# Tuning a nanobody against a Bacillales ABM domain-containing protein

The target, an ABM domain-containing protein from Bacillales: MFVKVYQYHIQKNKVDEYLAIQEKASEIYGRHLDFHTMYLNSKDDATKWIEISRYKDENEYQKSMDMINQQEEIQELFKAFQSLLVTDKSEISEEDFIEKKEKYTF

The starting nanobody, numbered sequentially along its chain like the target: EVQLVESGGGLVQAGGSLRLFCAASGFTVSTSNIAWLRQAPGKRREWVALIFVSGKTSYADSVKDRFTISRDNAKNTVSLQMNSLKPEDTAIYFCARVRGFYFSLWGQGTQVTVSS

This is the structural model for those sequences.
């Protein structure tokens, strides 16, 4: 599995708007690829979020993103997302991973 | 190998103009959303211009009507024409490939300094 991890800070009073934006983005992405995403809010910093997205393989991700990038809906969601970031913590960190193993009992 | 390389930065007087270039290799700019961002000292990195795959463009309010983003598919480049430059435009300018909401694949940045 190809995995992308993002870290960013969302204004505390904008969580409902943030989740609504992510729901709309998931609908656009779901037209073109299979994925699994978790949205994690830090217990110690209410503004801090981790987003973990898993894709079947990187080549299919890149091809599907070429199609997703053609959707004009992404431009408005992009602007809306940027407006929700904490002003002095607006950088988004990104790191790519290869999932080697997954195990769970439920 | 997939990369973006910025060029064209420098020192310019207020009211002047400068053109930045972003050269892509390992992918085609015509199939990607490409943004220009900037980071002033002690400030967050902010987007300033975006060109969509469709050719439509969007600008941050602070640069609207002064900056123009354009794409040259034959040269596989994106450029940023910056007119009526102000000291507040002093920053490191980056180009980045946009994937959804996020900036993937970064260039190294090019310094623009606007003197009064």
């Amino acid at each position: 599995m190809f995995v992308k991890v993002y870290q960013y800070h969302i204004q505390k009073n904008k969580v409902d708007e943030y989740l609504a934006i992510q729901e709309k983005a998931s609908e656009i992405y779901g037209r073109h690829l299979d994925f699994h995403t978790m949205y994690l809010n830090s217990k110690d910093d209410a503004t801090k979020w981790i987003e973990i997205s898993r894709y079947k393989d990187e080549n299919e991700y890149q091809k599907s993103m070429d199609m997703i990038n053609q959707q004009e809906e992404i431009q408005e969601l992009f602007k809306a997302f940027q407006s929700l970031l904490v002003t002095d913590k607006s950088e988004i960190s990104e790191e790519d991973f290869i999932e080697k193993k997954e195990k769970y009992t439920f | 190998e997939v990369q973006l390389v910025e060029s064209g930065g420098g020192l310019v007087q207020a009211g002047g103009s400068l053109r930045l270039f972003c050269a892509a290799s390992g992918f085609t700019v015509s199939t990607s959303n490409i943004a220009w961002l900037r980071q002033a000292p002690g400030k967050r990195r902010e987007w300033v211009a975006l060109i969509f795959v469709s050719g439509k463009t969007s600008y941050a309010d602070s640069v609207k009507d002064r900056f123009t983003i354009s794409r040259d598919n034959a040269k596989n480049t994106v450029s940023l024409q910056m007119n009526s430059l102000k000291p507040e435009d002093t920053a490191i300018y980056f180009c980045a490939r946009v994937r959804g909401f996020y900036f993937s694949l970064w260039g190294q940045g090019t310094q623009v300094t606007v003197s009064s």

All structures and binding changes described here are computational predictions, not experimental observations.

## Mutant 1

With Val98→Ile and Tyr102→Phe in CDR3, the nanobody scored above the starting design and became the current lead. Ile98 still lay against the target's Phe78, though the backbone hydrogen bond to Asn69 was gone. Phe102 gave up hydrogen bonds to the target's Gln22 and Glu51 but stayed among Tyr6, Tyr8, Phe81 and Ile92, a largely aromatic pocket suited to a ring. Either mutation could have supplied the gain.

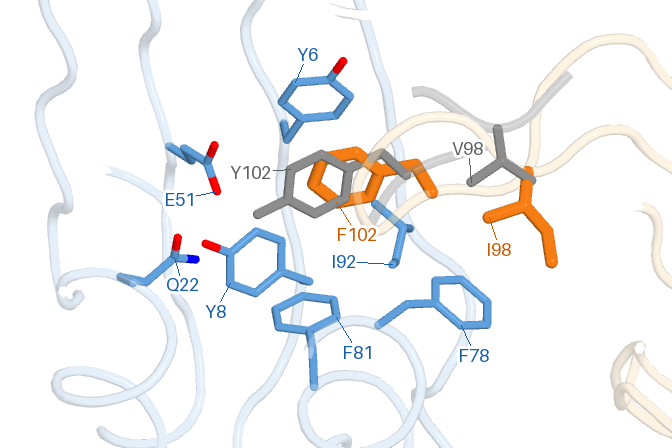
Tyr102→Phe and Val98→Ile near the target's Tyr6, Glu51, Phe78 and Phe81, with old side chains gray, new ones orange and target residues blue. Dashes in these pictures mark polar contacts in a single prediction; only those that persist from model to model count as bonds in the text.

## Mutant 2

Ile98→Phe and Phe101→Tyr, both in CDR3, were predicted to be strongly deleterious and were discarded. The model could no longer place the nanobody reliably. Phe101 had occupied a greasy patch formed by the target's Ile21, Ala25, Leu77, Phe78 and Phe81. A hydroxyl may have been costly to bury there, or a ring at 98 may have crowded Phe78.

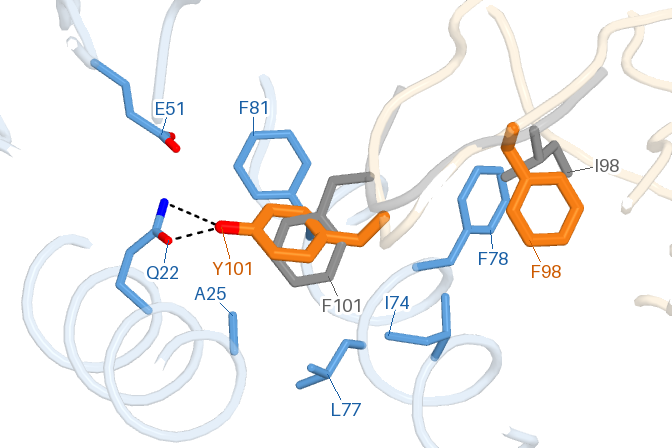
Phe101→Tyr and Ile98→Phe beside the target's Ala25, Leu77, Phe78 and Phe81.

## Mutant 3

Phe52→Trp in CDR2 made the modelled interaction stronger, giving a new lead. Both rings rested on the target's Gln75 and Phe78. With no new partner, the likely explanation is that the larger indole covered the same helical surface more fully.

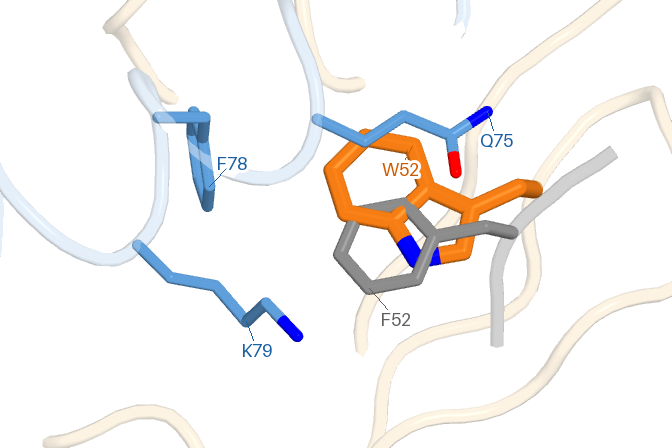
Phe52→Trp alongside the target's Gln75, Phe78 and Lys79.

## Mutant 4

Gly100→Asn in CDR3 scored far below the current lead and was dropped. Gly100 had made a backbone hydrogen bond to the target's Asn69, whereas the mutant had no dependable docked structure. Asparagine's branched amide may fit poorly where the loop runs so close to the target.

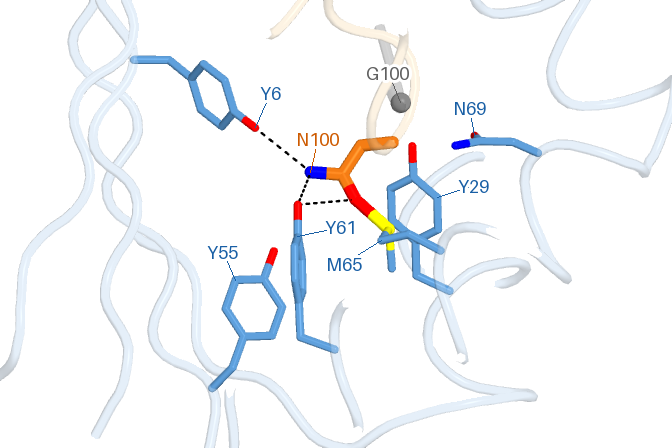
Gly100→Asn near the target's Tyr29, Tyr61, Met65 and Asn69.

## Mutant 5

The predicted effect of Arg99→Pro and Phe101→Gln in CDR3 was strongly negative, so the lead stood. The binding mode became uncertain. Arg99 had hydrogen-bonded to the target's Gln62, touched Met65 and formed a salt bridge with Asp66. Proline offers neither polar interaction and constrains the backbone, while glutamine is a poor match for the hydrophobic patch around 101. Either could have been responsible.

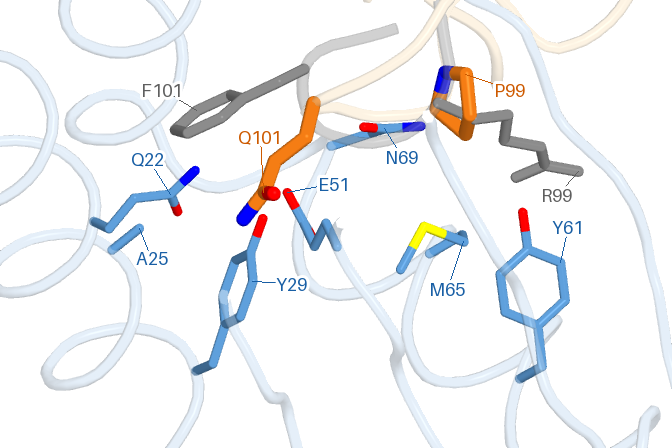
Phe101→Gln and Arg99→Pro, laid onto the earlier design's pose, near the target's Ala25, Tyr29, Met65 and Asn69.

## Mutant 6

Ser58→Arg in CDR2 was expected to give a much weaker binder and was not kept. Ser58 had only grazed the target's Lys79, yet the mutant could not be docked with any certainty. A long, positively charged side chain beside that lysine plausibly brought both repulsion and crowding.

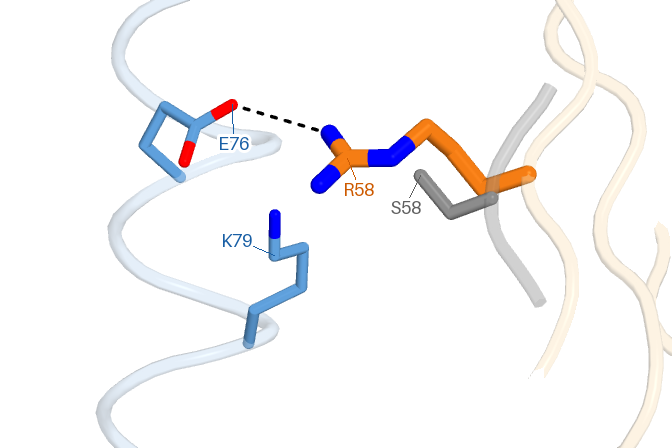
Ser58→Arg near the target's Glu76 and Lys79.

## Mutant 7

Val53→Ile in CDR2 and Arg99→Asn in CDR3 were together predicted to be beneficial, and both were carried forward. Val53 had no consistent partner in the previous lead, but the longer Ile53 reached the target's Asn69 and Gln70. Asn99 traded arginine's contacts with Gln62, Met65 and Asp66 for a hydrogen bond to Asn69. The nanobody's Trp47 and Ser58 also met Lys79, and its Phe101 met Ile74, suggesting a closer overall fit.

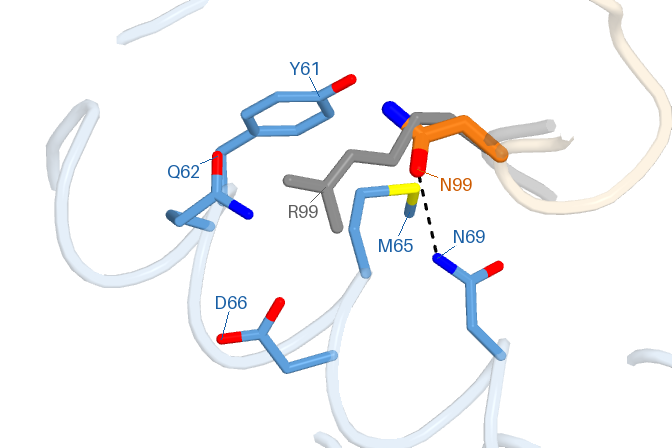
Arg99→Asn among the target's Gln62, Met65, Asp66 and Asn69.

## Mutant 8

With Asn99→Arg and Phe102→Tyr restoring two original CDR3 residues, the modelled interaction got much weaker, and the lead was unchanged. Arg99 recovered its links to the target's Gln62 and Asp66 at the expense of Asn69. Tyr102 hydrogen-bonded to Glu51 but lost touch with Tyr8, and the nanobody's Ser58 slipped off Lys79. These exchanges do not readily explain so large a drop.

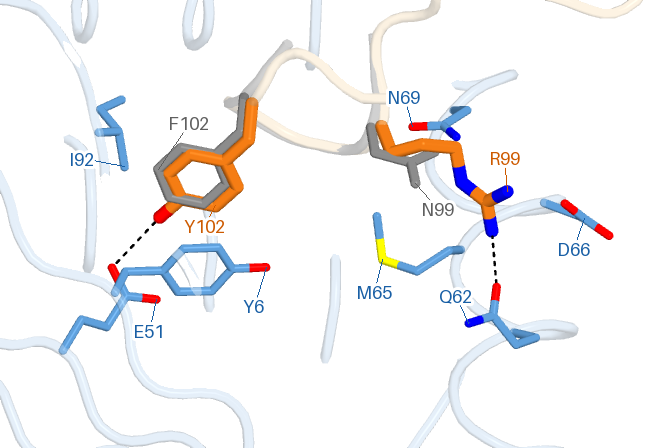
Phe102→Tyr and Asn99→Arg with the target's Tyr6, Glu51, Gln62, Asp66 and Asn69.

## Mutant 9

Ser58→Asp in CDR2 and Phe101→Leu in CDR3 yielded what was expected to be a stronger binder, which took over as lead. Asp58 turned a hydrogen bond with the target's Lys79 into a salt bridge, consistent with the poor showing of arginine here. Leu101 no longer reached Ile21 or Phe78 but stayed against Ala25, Ile74, Leu77 and Phe81, so the patch did not require a ring. Framework residues Arg44 and Arg45 also picked up the target's Thr87 and Glu91, respectively.

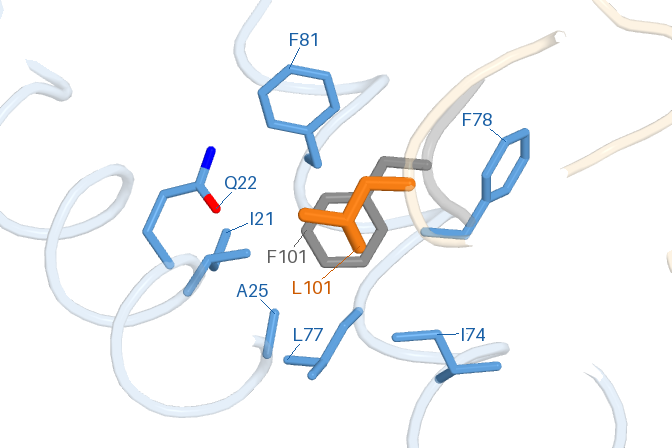
Phe101→Leu among the target's Ala25, Ile74, Leu77 and Phe81.

## Mutant 10

Leu50→Gln and Trp52→Tyr in CDR2 scored below the current lead and were set aside. Leu50 had rested on the target's Phe78 and Lys79, while Gln50 merely brushed Phe78. Tyr52 kept Gln75 and gained a hydrogen bond to Lys79 but left Phe78. The nanobody's Lys56 also lost its salt bridge to Glu76. The new polar bond apparently could not offset these losses.

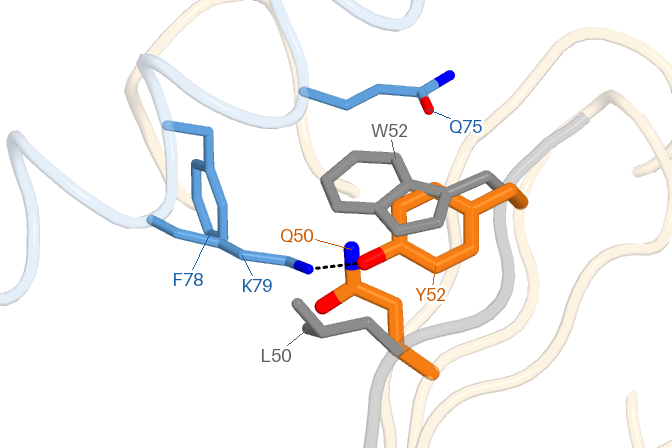
Trp52→Tyr and Leu50→Gln beside the target's Gln75, Phe78 and Lys79.

## Mutant 11

Ile98→Thr and Ser104→Thr in CDR3 were predicted to be roughly neutral and were not adopted. Threonine, β-branched like isoleucine, preserved the contact between position 98 and the target's Phe78. Ser104 had no regular partner, and Thr104 only skimmed Glu94. Some neighbouring contacts shifted, with little net effect.

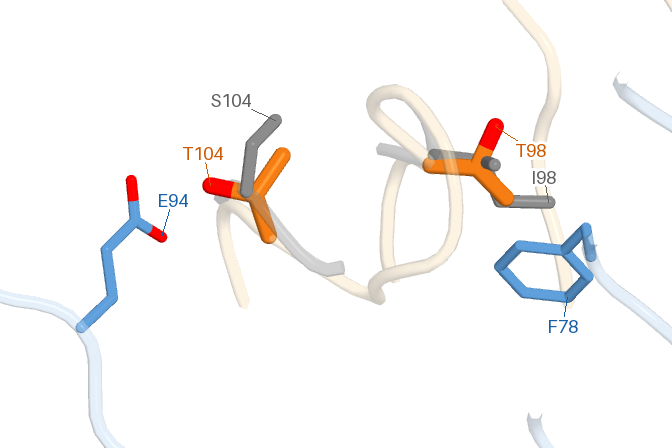
Ile98→Thr and Ser104→Thr with the target's Phe78 and Glu94.

## Mutant 12

Trp52→Ser in CDR2 and Phe102→Trp in CDR3 made the modelled interaction far weaker and were rejected. Ser52 found a hydrogen bond to the target's Glu72 but abandoned Gln75 and Phe78. Trp102 kept its pocket partners, adding contact with Glu51 and a hydrogen bond to Tyr6, while neighbouring Leu101 shifted from Phe81 to Phe78. Given mutant 3, losing the large ring at 52 is a likely cause, though crowding at 102 may have contributed.

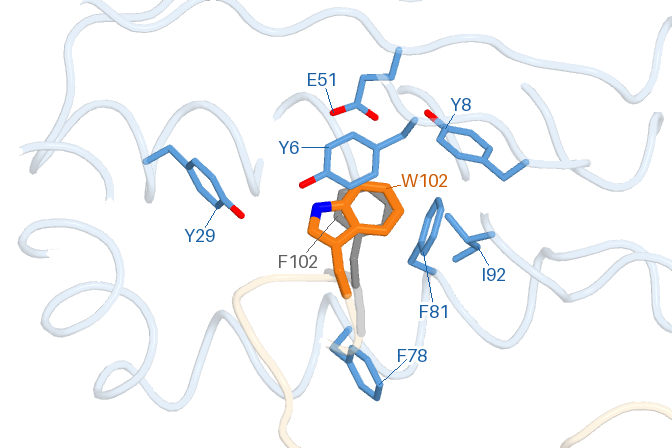
Phe102→Trp among the target's Tyr6, Tyr8, Glu51, Phe81 and Ile92.

## Mutant 13

The predicted effect of Gly100→Ser and Phe102→Tyr in CDR3 was positive, and this mutant became the current lead. Ser100 kept the backbone bond to the target's Asn69 and added packing and a hydrogen bond with Tyr29, apparently fitting where asparagine had not. Tyr102 again exchanged contact with Tyr8 for a hydrogen bond to Glu51. Since Phe102→Tyr also appeared in mutant 8, its value seems to depend on its neighbours, or else the accompanying mutations drove both results.

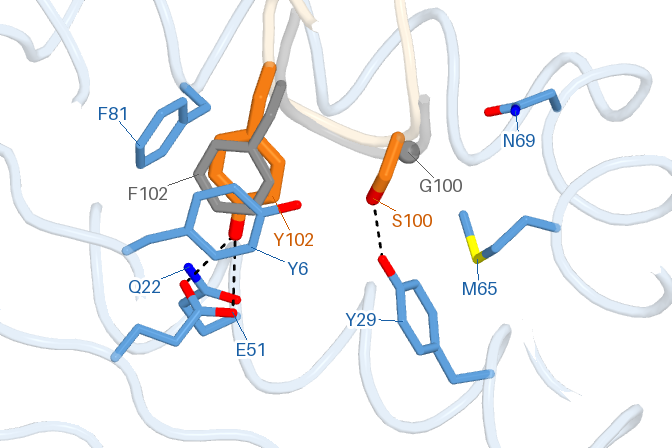
Phe102→Tyr and Gly100→Ser near the target's Tyr6, Tyr29, Glu51 and Asn69.

## Mutant 14

Ile98→Ala and Ser100→Gly in CDR3 were predicted to be deleterious, leaving the lead in place. Ala98 still touched the target's Phe78, though with less side chain to offer. Gly100 retained the backbone bond to Asn69 but lost Tyr29 entirely. This fits a useful role for serine's hydroxyl, although the smaller residue at 98 could share the blame.

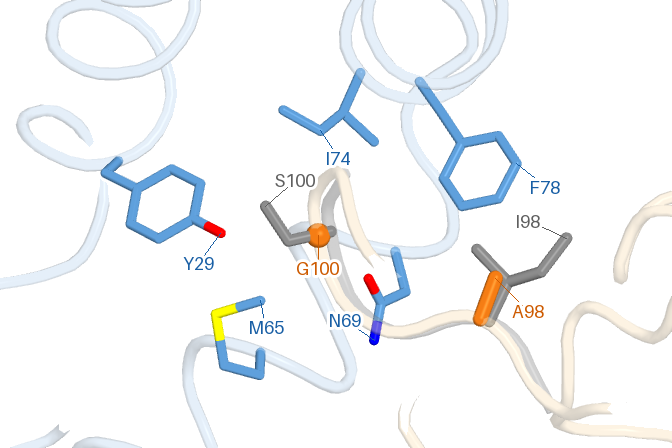
Ser100→Gly and Ile98→Ala with the target's Tyr29, Asn69 and Phe78.

## Mutant 15

The mutant carrying Leu101→Gln and Tyr102→Val in CDR3 was expected to be a far weaker binder and went no further. Gln101 hydrogen-bonded to the target's Glu51 but left Ile74 and Leu77. Val102 held on to Tyr6 and Ile92 while losing Phe81 and the bond to Glu51. Both mutations removed hydrophobic packing, which probably mattered more than the relocated hydrogen bond.

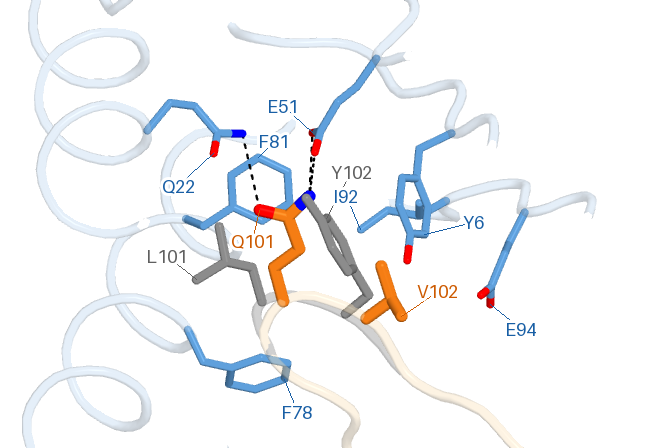
Leu101→Gln and Tyr102→Val near the target's Tyr6, Glu51, Phe81 and Ile92.

## Mutant 16

Phe103→Tyr in CDR3 scored about level with the current lead, so phenylalanine stayed. Both rings lay against the target's Phe78 and Gln82. The added hydroxyl found no hydrogen-bond partner on the target and seemed to carry no penalty.

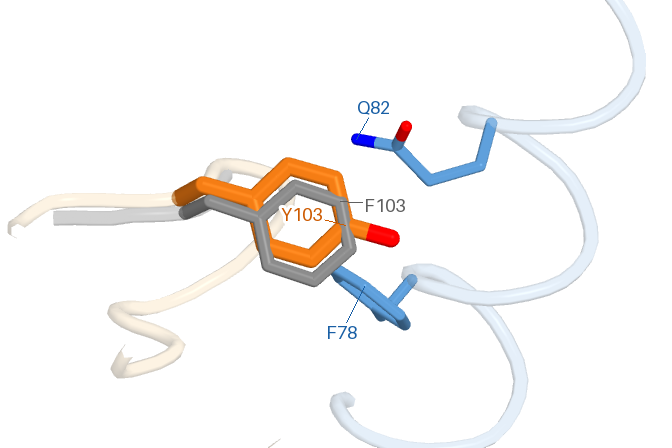
Phe103→Tyr beside the target's Phe78 and Gln82.

## Mutant 17

With Leu101→Thr in CDR3, the modelled interaction got weaker, and leucine was retained. Thr101 still met the target's Ile74, Leu77 and Phe81, kept the backbone bond to Gln82 and even added Phe78. The partners alone therefore do not explain the loss. More likely, a smaller side chain bearing a hydroxyl suited this nonpolar patch less well.

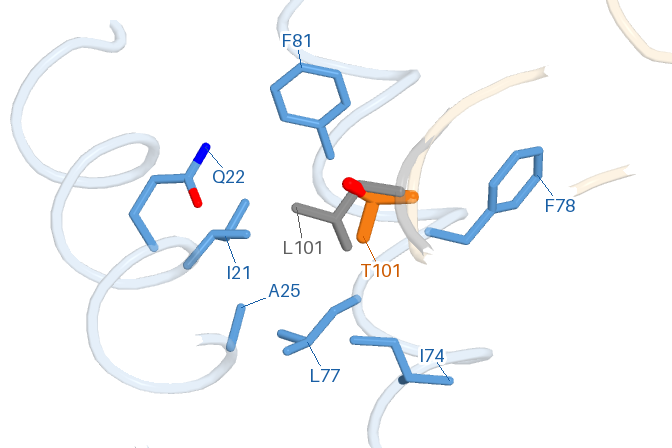
Leu101→Thr among the target's Ile74, Leu77, Phe78 and Phe81.

## Mutant 18

Leu50→Thr in CDR2 and Phe103→Tyr in CDR3 had essentially no predicted effect, and the lead was kept. Tyr103 behaved as in mutant 16. Thr50 lost leucine's contacts with the target's Phe78 and Lys79, suggesting that they contributed little. In hindsight, that points toward position 52 as the costlier change in mutant 10.

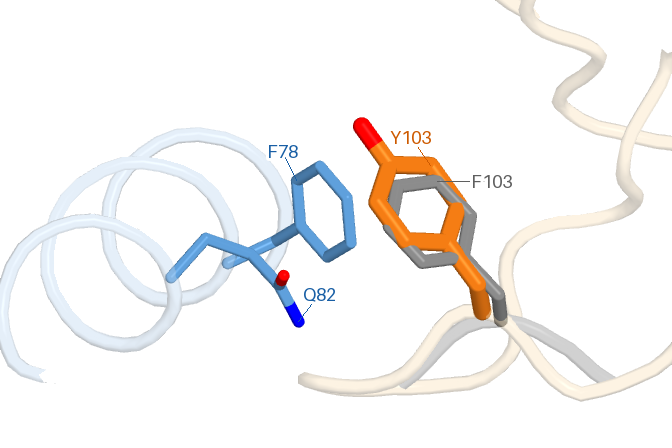
Phe103→Tyr with the target's Phe78 and Gln82.

## Mutant 19

Asp58→Pro in CDR2 and Ser100→Arg in CDR3 scored below the current lead and were not taken up. Pro58 lost the salt bridge to the target's Lys79, and the nanobody's Lys56 lost its own to Glu76. Arg100 gave up the hydrogen bond to Tyr29 but lay along Tyr29 and Met65 and formed a salt bridge with Glu51. A long, flexible side chain could thus be accommodated at 100, though its gains apparently did not cover the losses.

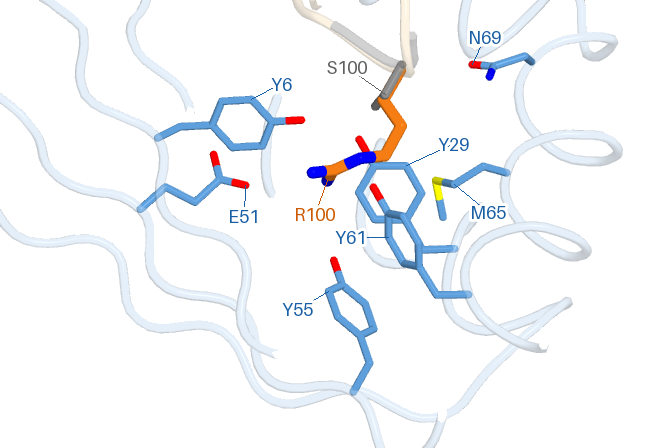
Ser100→Arg near the target's Tyr29, Glu51, Met65 and Asn69.

## The final design and what the target favors

Mutant 13 was the best design overall: EVQLVESGGGLVQAGGSLRLFCAASGFTVSTSNIAWLRQAPGKRREWVALIWISGKTDYADSVKDRFTISRDNAKNTVSLQMNSLKPEDTAIYFCARINSLYFSLWGQGTQVTVSS

It carried Phe52→Trp, Val53→Ile, Ser58→Asp, Val98→Ile, Arg99→Asn, Gly100→Ser and Phe101→Leu, with position 102 back at tyrosine. It was expected to be a much stronger binder than the starting nanobody, and its interface was modelled with confidence.

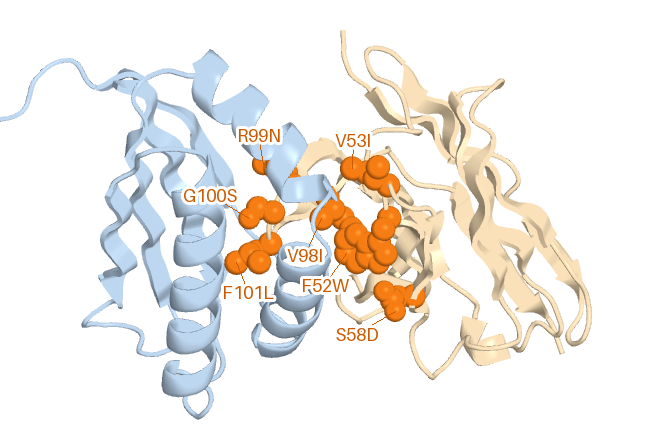
The final complex, with the target pale blue, the nanobody pale orange and side chains that differ from the start as orange spheres.

The predictions favor a hydrophobic CDR3 core. Position 101 suits leucine or phenylalanine against the target's Ile74, Leu77 and Phe81. Position 102 suits phenylalanine or tyrosine among Tyr6, Phe81 and Ile92, with no clear winner between them. The target's Phe78 is a hub, best covered by a β-branched residue at 98, a ring at 103 and tryptophan at 52, the only improvement traced to a single mutation.

Around that core, the models favor compact polar partners: Asn99 for the target's Tyr61 and Asn69, Ser100 for Tyr29, and Asp58 for Lys79. The nanobody's Ile53 rests on Gln70, and its Lys56 pairs with Glu72 and Glu76. Positions 50 and 104 appear more forgiving.

The clearest things to avoid, each predicted to be deleterious on its own, are arginine at 58, asparagine at 100 and threonine at 101. Paired mutations also argue against other polar residues at 101, small residues at 52 or 102, and trading hydrophobic packing for an extra hydrogen bond.